User: The target is Csm2, a type III-A CRISPR-associated protein from Nostocales, possibly just one domain of it. Its site is a helical surface that mixes nonpolar and charged side chains.

Target sequence: MNKQDDGQNLQSKPVPKKIITSQASFEPQINENISTRMVKKIDKLSALKEYKTRDLVEDSEELGRELSKKLKTTQIRKFLDAVNRLKAQLADKGFTEEIKSELILLRPKLAYAAARQPGSMDSLQQVLEAAIKKVEDDPDNFKRFVQLIESIIAYHKASGGREQ

Starting minibinder: SGYTEEDFQEILRATYEGLQVIRDYAREKGLSDAEMMELMRKKLAWVLEGFPDDLAERLAAAIARGEPPQ

The two are predicted to dock like this:
Amino acid sequence: MNKQDDGQNLQSKPVPKKIITSQASFEPQINENISTRMVKKIDKLSALKEYKTRDLVEDSEELGRELSKKLKTTQIRKFLDAVNRLKAQLADKGFTEEIKSELILLRPKLAYAAARQPGSMDSLQQVLEAAIKKVEDDPDNFKRFVQLIESIIAYHKASGGREQ
Amino acid sequence: SGYTEEDFQEILRATYEGLQVIRDYAREKGLSDAEMMELMRKKLAWVLEGFPDDLAERLAAAIARGEPPQ
Repeated sequence: MNKQDDGQNLQSKPVPKKIITSQASFEPQINENISTRMVKKIDKLSALKEYKTRDLVEDSEELGRELSKKLKTTQIRKFLDAVNRLKAQLADKGFTEEIKSELILLRPKLAYAAARQPGSMDSLQQVLEAAIKKVEDDPDNFKRFVQLIESIIAYHKASGGREQ
Repeated sequence: SGYTEEDFQEILRATYEGLQVIRDYAREKGLSDAEMMELMRKKLAWVLEGFPDDLAERLAAAIARGEPPQ
């Protein structure tokens, strides 16, 4: 019964069942899954740059480890590629409204990816959408967003995420 | 298709929300209607990149009609 399943949150998402167990299936812990904890932490920030680096790295390691169980690296690399393009634009032109708009327009791409991989990609979607909302007009927030997605993907790969 | 009707509605809503940012920017900067529409067209094309053809065509048509998300 304990789950590190990515679909669980406090807002009534169903808990997947796959174990036929007796009383030994333990009572659900009140611990939230990592994506829900990250979303709550990010929602409380006034700006994404306030996401402490130590917390970001530790949270990203935990999320990356969970994602590696269900997501292939190729499925999330397209988002790193999009972010890398935005980094190049930042270096070339500065933090423009074009960068801000393209960052927000990652959201429909994330929604489609989550539709293809329910119960796994939607955890990444929730975290990245929360972070995108906190970027606003500050390039330091954008740099923190880049650190966040890079860390998640790095730890996904380090935890045995598959290419295929 | 690889997506449900609920998935399509979420994708449509997210696309409208992102395009609204562009519209707000265009109005703040005083861009002409033609300039604003071209910028929105460019950004929508980027969103559709990588979607399967059926999803891309359906989403583009819904945006062009002003179809509200459900």

How do the two meet?

Advisor: The binder's first helix lies along the target from Glu97 to Ala115. Its second helix, the following loop and the start of its third helix meet target residues including Leu105, Pro108, Lys109 and Tyr112. All structures and binding effects here are inferred by computation, not observed.

User: Is the binder's Leu55→Phe mutant a poorer binder than the starting design?

Advisor: Yes, it is predicted to be poorer, so the starting design remains the parent sequence. Either side chain, in the third helix, rests against target Tyr112, and binder Ile11 even gains contact with target Pro108. The contacts do not explain the decline.

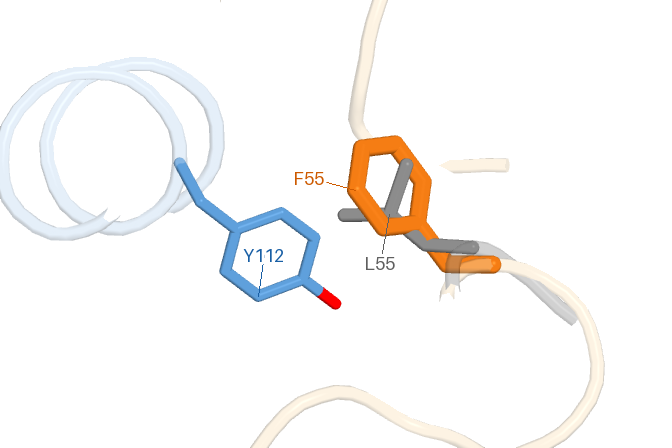
Leu55→Phe beside target Tyr112, with the old binder laid onto the new pose, the old side chain gray, the new one orange and the target blue. Dashes in these pictures mark polar contacts in a single prediction; the discussion ignores those that don't recur across predictions.

User: Would Ile22→Val disrupt binding?

Advisor: No, it is predicted to enhance binding, and Val22 enters the parent sequence. Isoleucine in this first-helix position presses against target Ser101, whereas valine, one carbon smaller, only grazes Ser101 and Leu105. Less bulk may let the helix settle more comfortably.

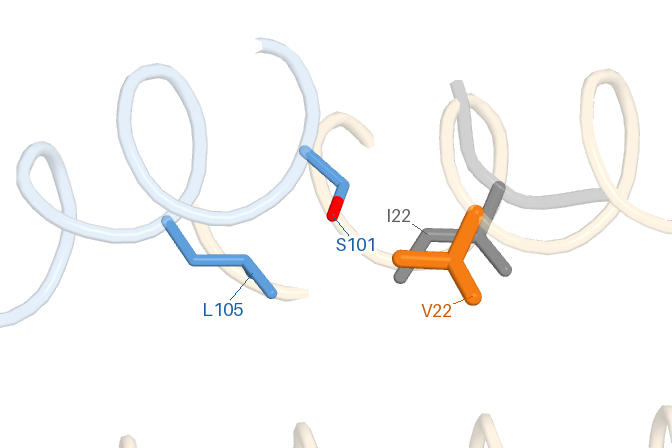
Ile22→Val with target Ser101 and Leu105.

User: Is Val47→Trp worse at binding than the parent sequence?

Advisor: Yes, it is computed to be far worse, so Val47 stays. This second-helix valine nestles against target Leu105 and Pro108, with a backbone hydrogen bond to Lys109. The mutant cannot be placed reliably on the target, which suggests that the space is too tight for an indole ring.

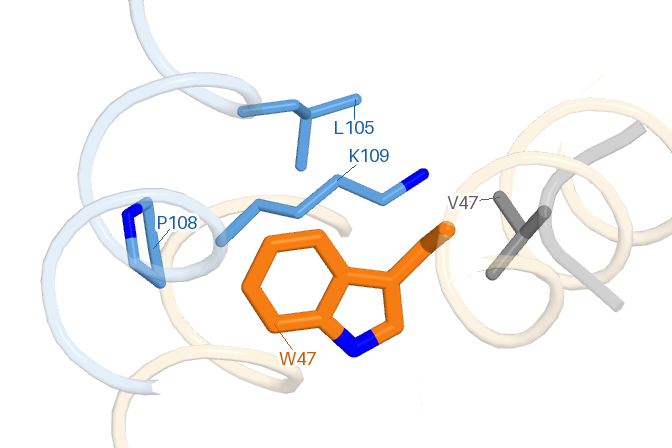
Val47→Trp with target Leu105, Pro108 and Lys109.

User: Next door, does Trp46→Phe make a poorer binder?

Advisor: No, a better one in the prediction, and Phe46 is carried forward. It keeps tryptophan's contacts with target Leu105, Leu106 and Lys109, including the backbone hydrogen bond to Lys109, and also meets Glu102. Binder Leu19 now reaches target Leu105, and binder Glu49 forms a salt bridge with target Arg85. The smaller ring may cover the same nonpolar patch while letting other residues approach.

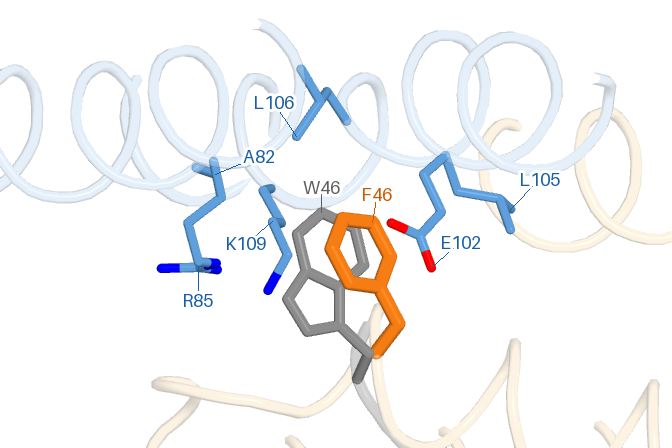
Trp46→Phe among target Ala82, Arg85, Glu102, Leu105, Leu106 and Lys109.

User: Would Ala14→Val + Phe46→Lys disrupt binding?

Advisor: Yes, binding is expected to suffer, and neither substitution is kept. Val14, in the first helix, touches target Arg107 and Pro108 as alanine does. Lys46 gives up the ring's contacts and only brushes target Lys109. Binder Glu10 also loses target Ala111 and Gln125, and binder Leu19 loses target Leu105. A positive charge seems ill suited to a patch of leucines and lysine, but neither substitution is tested alone.

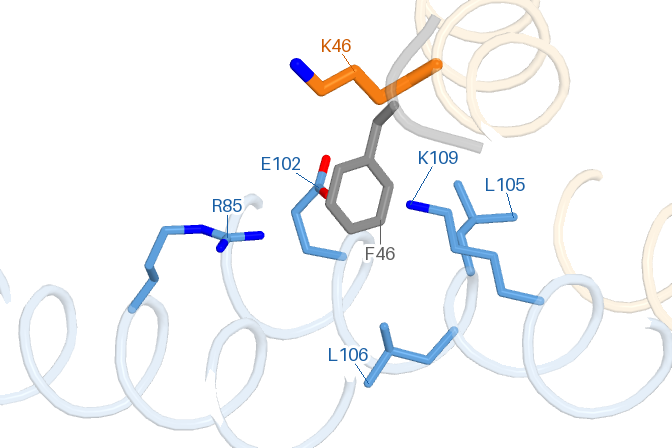
Phe46→Lys with target Arg85, Glu102, Leu105, Leu106 and Lys109.

User: Is Ile11→Ser worse at binding than the parent sequence?

Advisor: Yes, it is predicted to be far worse, and Ile11 is retained. From the first helix, isoleucine lies against target Ala111 and Tyr112. With serine, no trustworthy bound arrangement emerges. A small polar side chain probably cannot replace that hydrophobic contact.

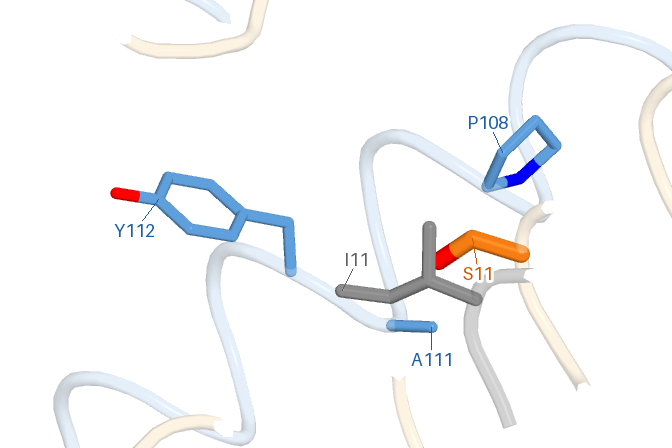
Ile11→Ser with target Pro108, Ala111 and Tyr112.

User: Is the Phe51→Leu mutant a poorer binder?

Advisor: Yes, it is modelled as poorer, so Phe51 stays. In the loop after the second helix, phenylalanine spans target Lys109 and Tyr112, while leucine reaches only Tyr112. The flat ring may be better shaped to lie against both the lysine's carbon chain and the tyrosine.

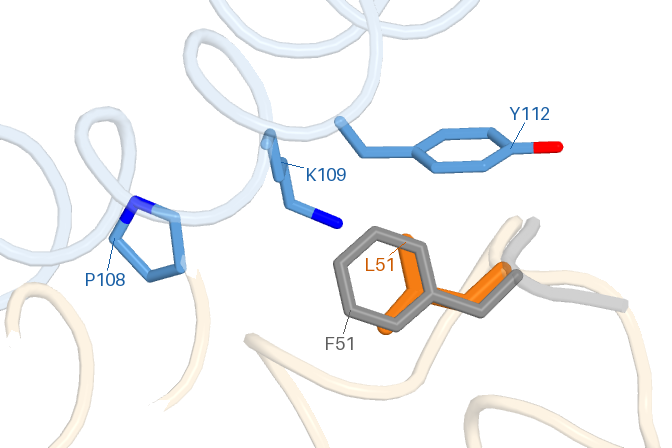
Phe51→Leu with target Pro108, Lys109 and Tyr112.

User: Would Leu39→Tyr disrupt binding?

Advisor: No, predicted binding looks undisturbed, though without a gain the parent sequence stands. Leu39, in the second helix, has no lasting target contact, whereas tyrosine hydrogen-bonds to target Glu97. Binder Val22 settles against target Ser101 and Leu105, but binder Glu49 loses its salt bridge to target Arg85. These changes may offset each other.

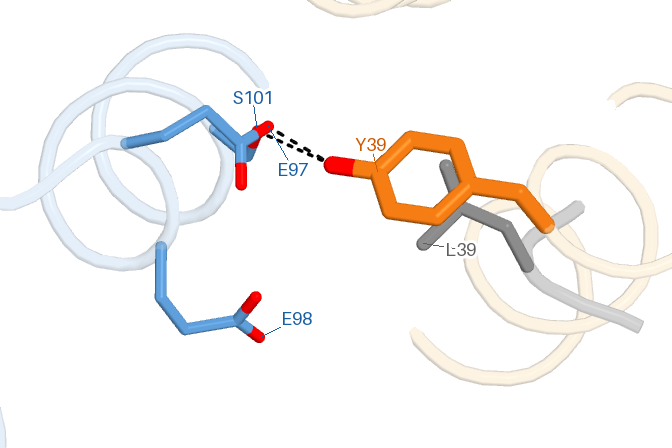
Leu39→Tyr with target Glu97, Glu98 and Ser101.

User: Is Tyr3→Lys worse at binding?

Advisor: Yes, it is computed to be worse and is dropped. Tyr3, in the binder's opening loop, skims target Tyr112 and Ala115, and lysine skims Pro118 instead. Such faint contacts offer no clear explanation.

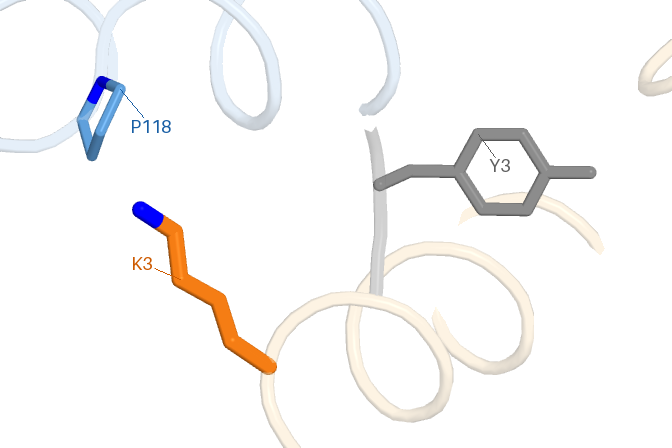
Tyr3→Lys near target Pro118, with the old binder laid onto the new pose.

User: Does Gly18→Pro make a poorer binder than the parent sequence?

Advisor: Yes, a far poorer one by prediction, so Gly18 remains. It sits within the first helix, in glancing contact with target Ile104 and Leu105, and the mutant has no dependable placement. Proline lacks the backbone hydrogen that a helix needs and adds bulk near the target, so distortion or crowding could be responsible.

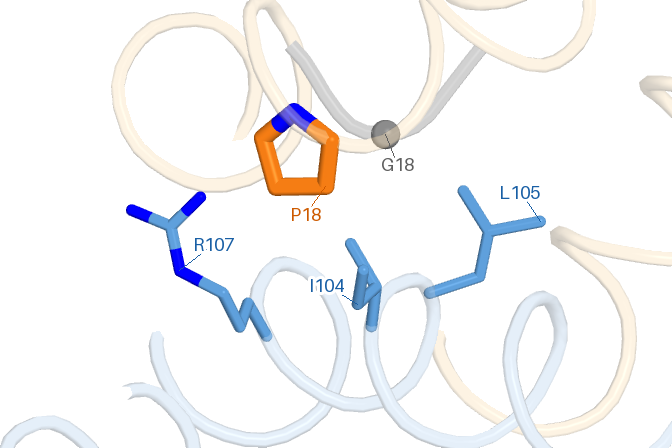
Gly18→Pro near target Ile104, Leu105 and Arg107, with the mutant laid onto the earlier design's pose.

User: Would Glu17→Asp disrupt binding?

Advisor: No, modelled binding is about the same, and the parent sequence keeps Glu17. Both acids form a salt bridge from the first helix to target Arg107, so the shorter one appears adequate. Binder Phe51 adds contact with target Pro108, without evident benefit.

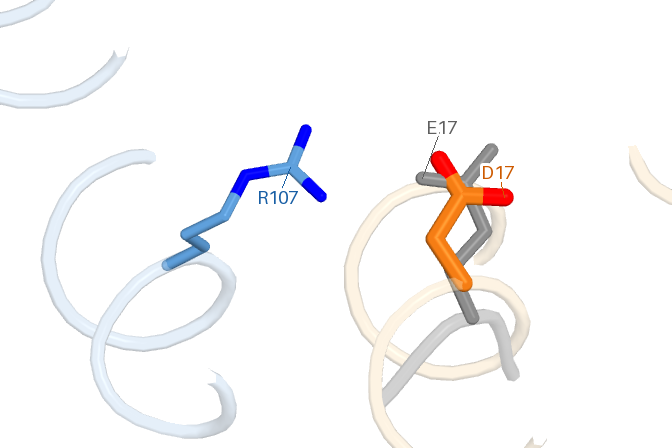
Glu17→Asp beside target Arg107.

User: Is Val21→Ile + Tyr25→Arg worse at binding?

Advisor: No, it is predicted to be better, and both first-helix substitutions join the parent sequence. Valine hardly reaches target Ile104, while the longer isoleucine sits against it. Tyr25 leans on target Glu97, whereas arginine only grazes Lys100 and Ile104. Binder Lys29 now meets target Glu97 and binder Val22 meets target Ser101, although binder Lys43 loses its salt bridge to target Glu98. Fuller hydrophobic contact and more positive charge near Glu97 could both help, so neither substitution gets sole credit.

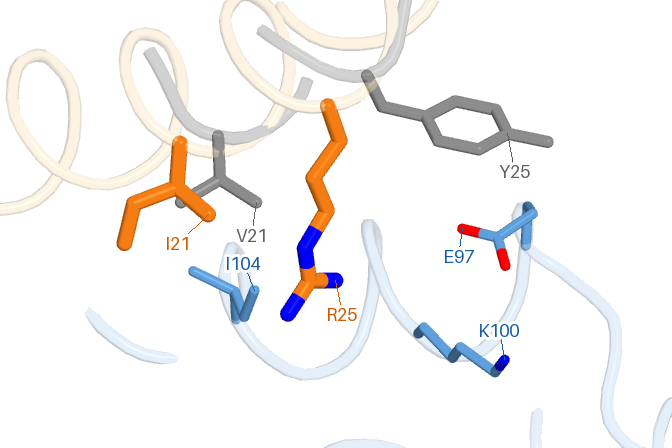
Val21→Ile + Tyr25→Arg with target Glu97, Lys100 and Ile104.

User: Is the Thr15→Ile mutant a poorer binder than this parent sequence?

Advisor: Yes, it is expected to be poorer, and Thr15 stays. Both residues contact target Pro108 from the first helix. Binder Arg25 gains salt bridges to target Glu97 and Asp137 but approaches the like-charged Lys100, and binder Lys43 no longer rests against target Glu102. These mixed changes leave the cause unclear.

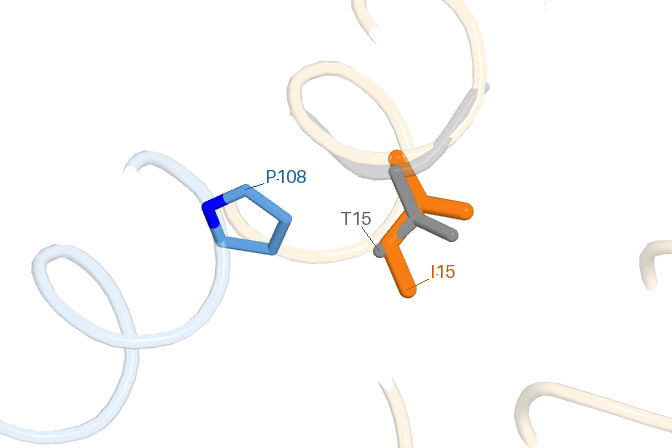
Thr15→Ile beside target Pro108.

User: Would Gly2→Asn disrupt binding?

Advisor: No, binding looks undisturbed in the prediction, and Gly2 is retained. Glycine in the opening loop brushes target Ala115, and asparagine brushes Arg116 as well, probably too lightly to matter. A new salt bridge from binder Arg25 to target Asp137 brings no clear advantage.

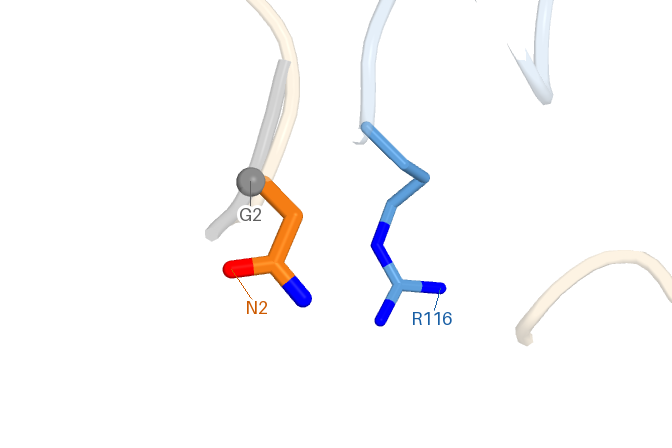
Gly2→Asn near target Arg116.

User: Is Glu17→Asp + Glu49→Asp worse at binding?

Advisor: No, it is computed to be equivalent, and the parent sequence is unchanged. In the loop, Asp49 preserves the salt bridge to target Arg85 and the backbone hydrogen bond to Lys109. Binder Asp17 this time loses its hold on target Arg107, suggesting that this salt bridge contributes little.

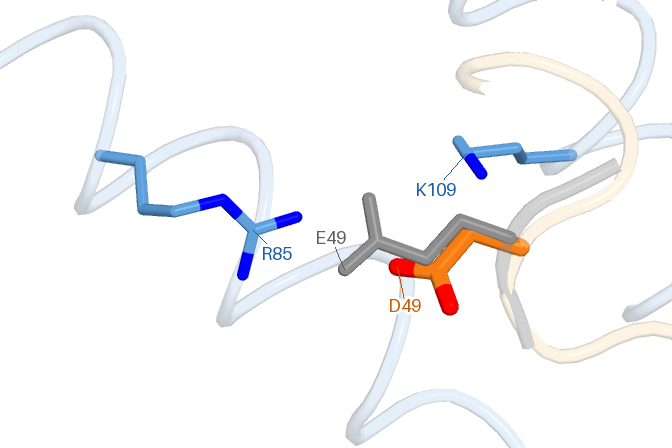
Glu49→Asp with target Arg85 and Lys109.

User: On the current parent sequence, does Leu39→Tyr make a poorer binder?

Advisor: No, it is again predicted to be equivalent, so Leu39 stays. Leucine still has no steady partner, and tyrosine now merely grazes target Ser101. Binder Arg25 pairs with target Glu97 but nears the positive Lys100. Tyrosine makes little difference with or without its hydrogen bond, so the position seems peripheral.

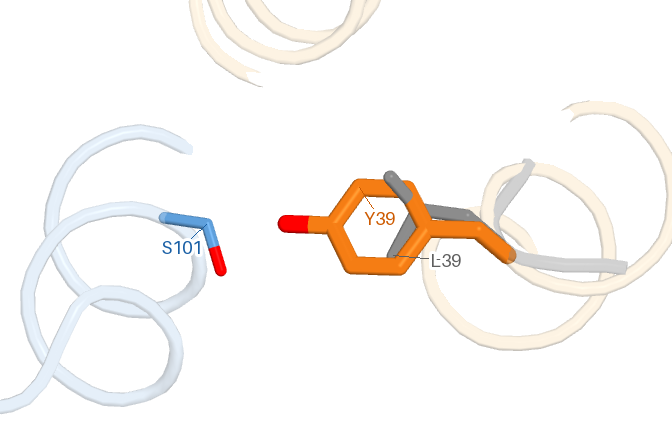
Leu39→Tyr near target Ser101.

User: Would Ala14→Gln + Phe51→Lys disrupt binding?

Advisor: Yes, predicted binding is severely disrupted, and both are discarded. Gln14 keeps alanine's contact with target Pro108 but loses Arg107. Phe51 lies against target Pro108, Lys109 and Tyr112, whereas lysine only skims Tyr112 and Arg116. The binder shifts, gaining contact with target Ser101, Ile104 and Leu105 while losing contacts at Ala111, Ala115 and Gln125. Losing the ring plausibly hurts, as with Phe51→Leu, but the larger residue at position 14 may contribute too.

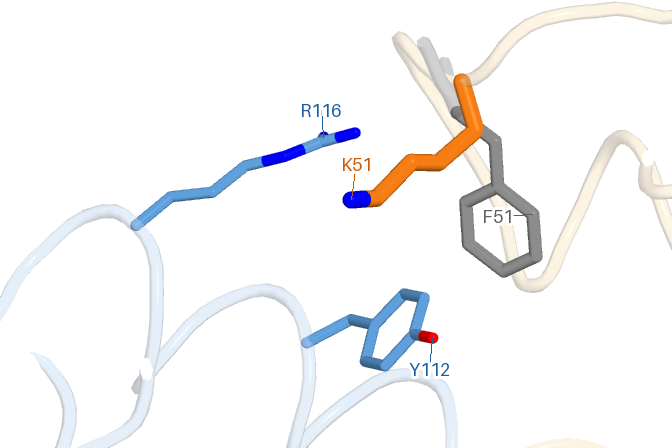
Phe51→Lys near target Tyr112 and Arg116, with the old binder laid onto the new pose.

User: Is Glu49→Asp alone worse at binding?

Advisor: No, it is modelled as equivalent, and Glu49 remains. Either acid reaches target Arg85, and the backbone hydrogen bond to target Lys109 persists. Side-chain length appears to matter little between these two.

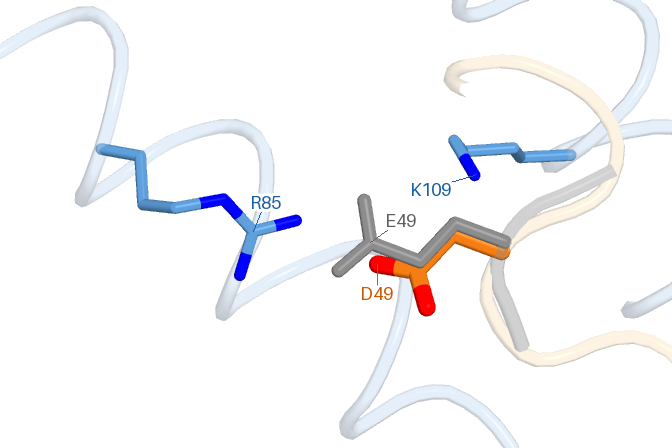
Glu49→Asp beside target Arg85 and Lys109.

User: Is the Phe51→Trp mutant a poorer binder?

Advisor: Yes, it is predicted to be far poorer, so Phe51 is kept. Tryptophan holds on to target Tyr112 but loses Pro108 and Lys109. Binder Val47 loses its backbone hydrogen bond to target Lys109, and binder Glu10 and Ala14 part from target Ala111 and Arg107, respectively. New contacts from binder Tyr3 and Arg25 do not compensate. The larger ring probably fits badly enough to unsettle its surroundings.

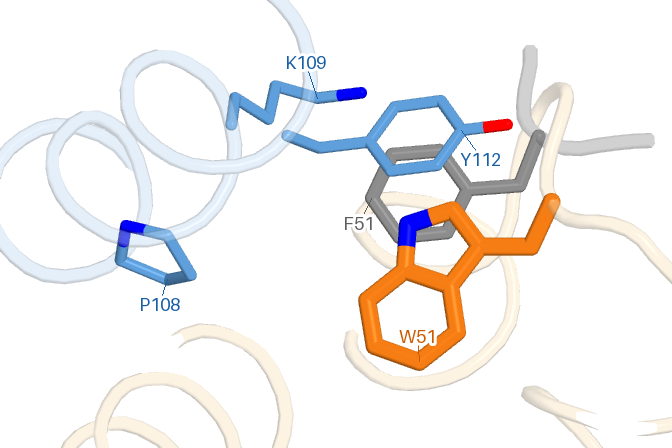
Phe51→Trp with target Pro108, Lys109 and Tyr112.

User: Which design is best overall?

Advisor: The one carrying Val21→Ile + Ile22→Val + Tyr25→Arg + Trp46→Phe. It is predicted to bind far better than the starting design, and its interface is modelled with confidence.

Final sequence: SGYTEEDFQEILRATYEGLQIVRDRAREKGLSDAEMMELMRKKLAFVLEGFPDDLAERLAAAIARGEPPQ

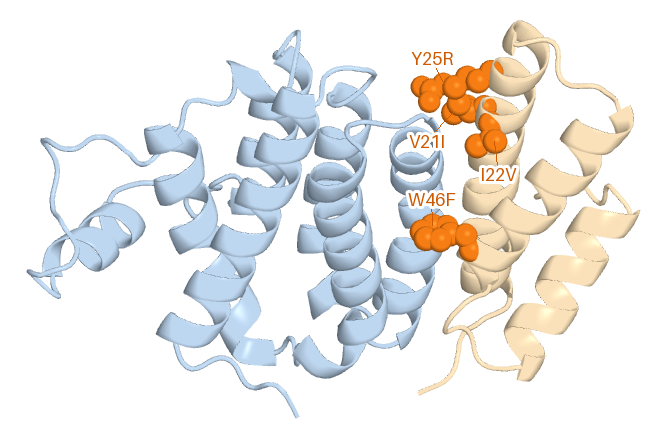
The whole final complex, with the target pale blue, the binder pale orange and the side chains that differ from the start as orange spheres.

User: What does this target want from a binder?

Advisor: The predictions favor closely sized nonpolar side chains over the target stretch from Ile104 to Tyr112. Binder Ile11 covers target Ala111 and Tyr112, and binder Val47 fits against target Leu105 and Pro108. Phenylalanine is preferred at binder position 46, over target Leu105, Leu106 and Lys109, and at position 51, over target Pro108, Lys109 and Tyr112. Backbone hydrogen bonds from binder residues 46, 47 and 49 also hold target Lys109.

Elsewhere on the binder, the predictions favor the smaller valine at 22, Ile21 together with Arg25, and keeping Tyr3, Thr15 and Leu55. Ala14 is the cautious choice, since its replacements appear only in pairs. Either acid serves at 17 and 49, and positions 2 and 39 tolerate the substitutions tried.

They argue against tryptophan at 46 and especially at 47 or 51, leucine at 51, serine at 11, proline at 18 and probably lysine at 46 or 51. Extra hydrogen bonds or salt bridges at the rim bring no reliable predicted gain, so the fit of the nonpolar center comes first.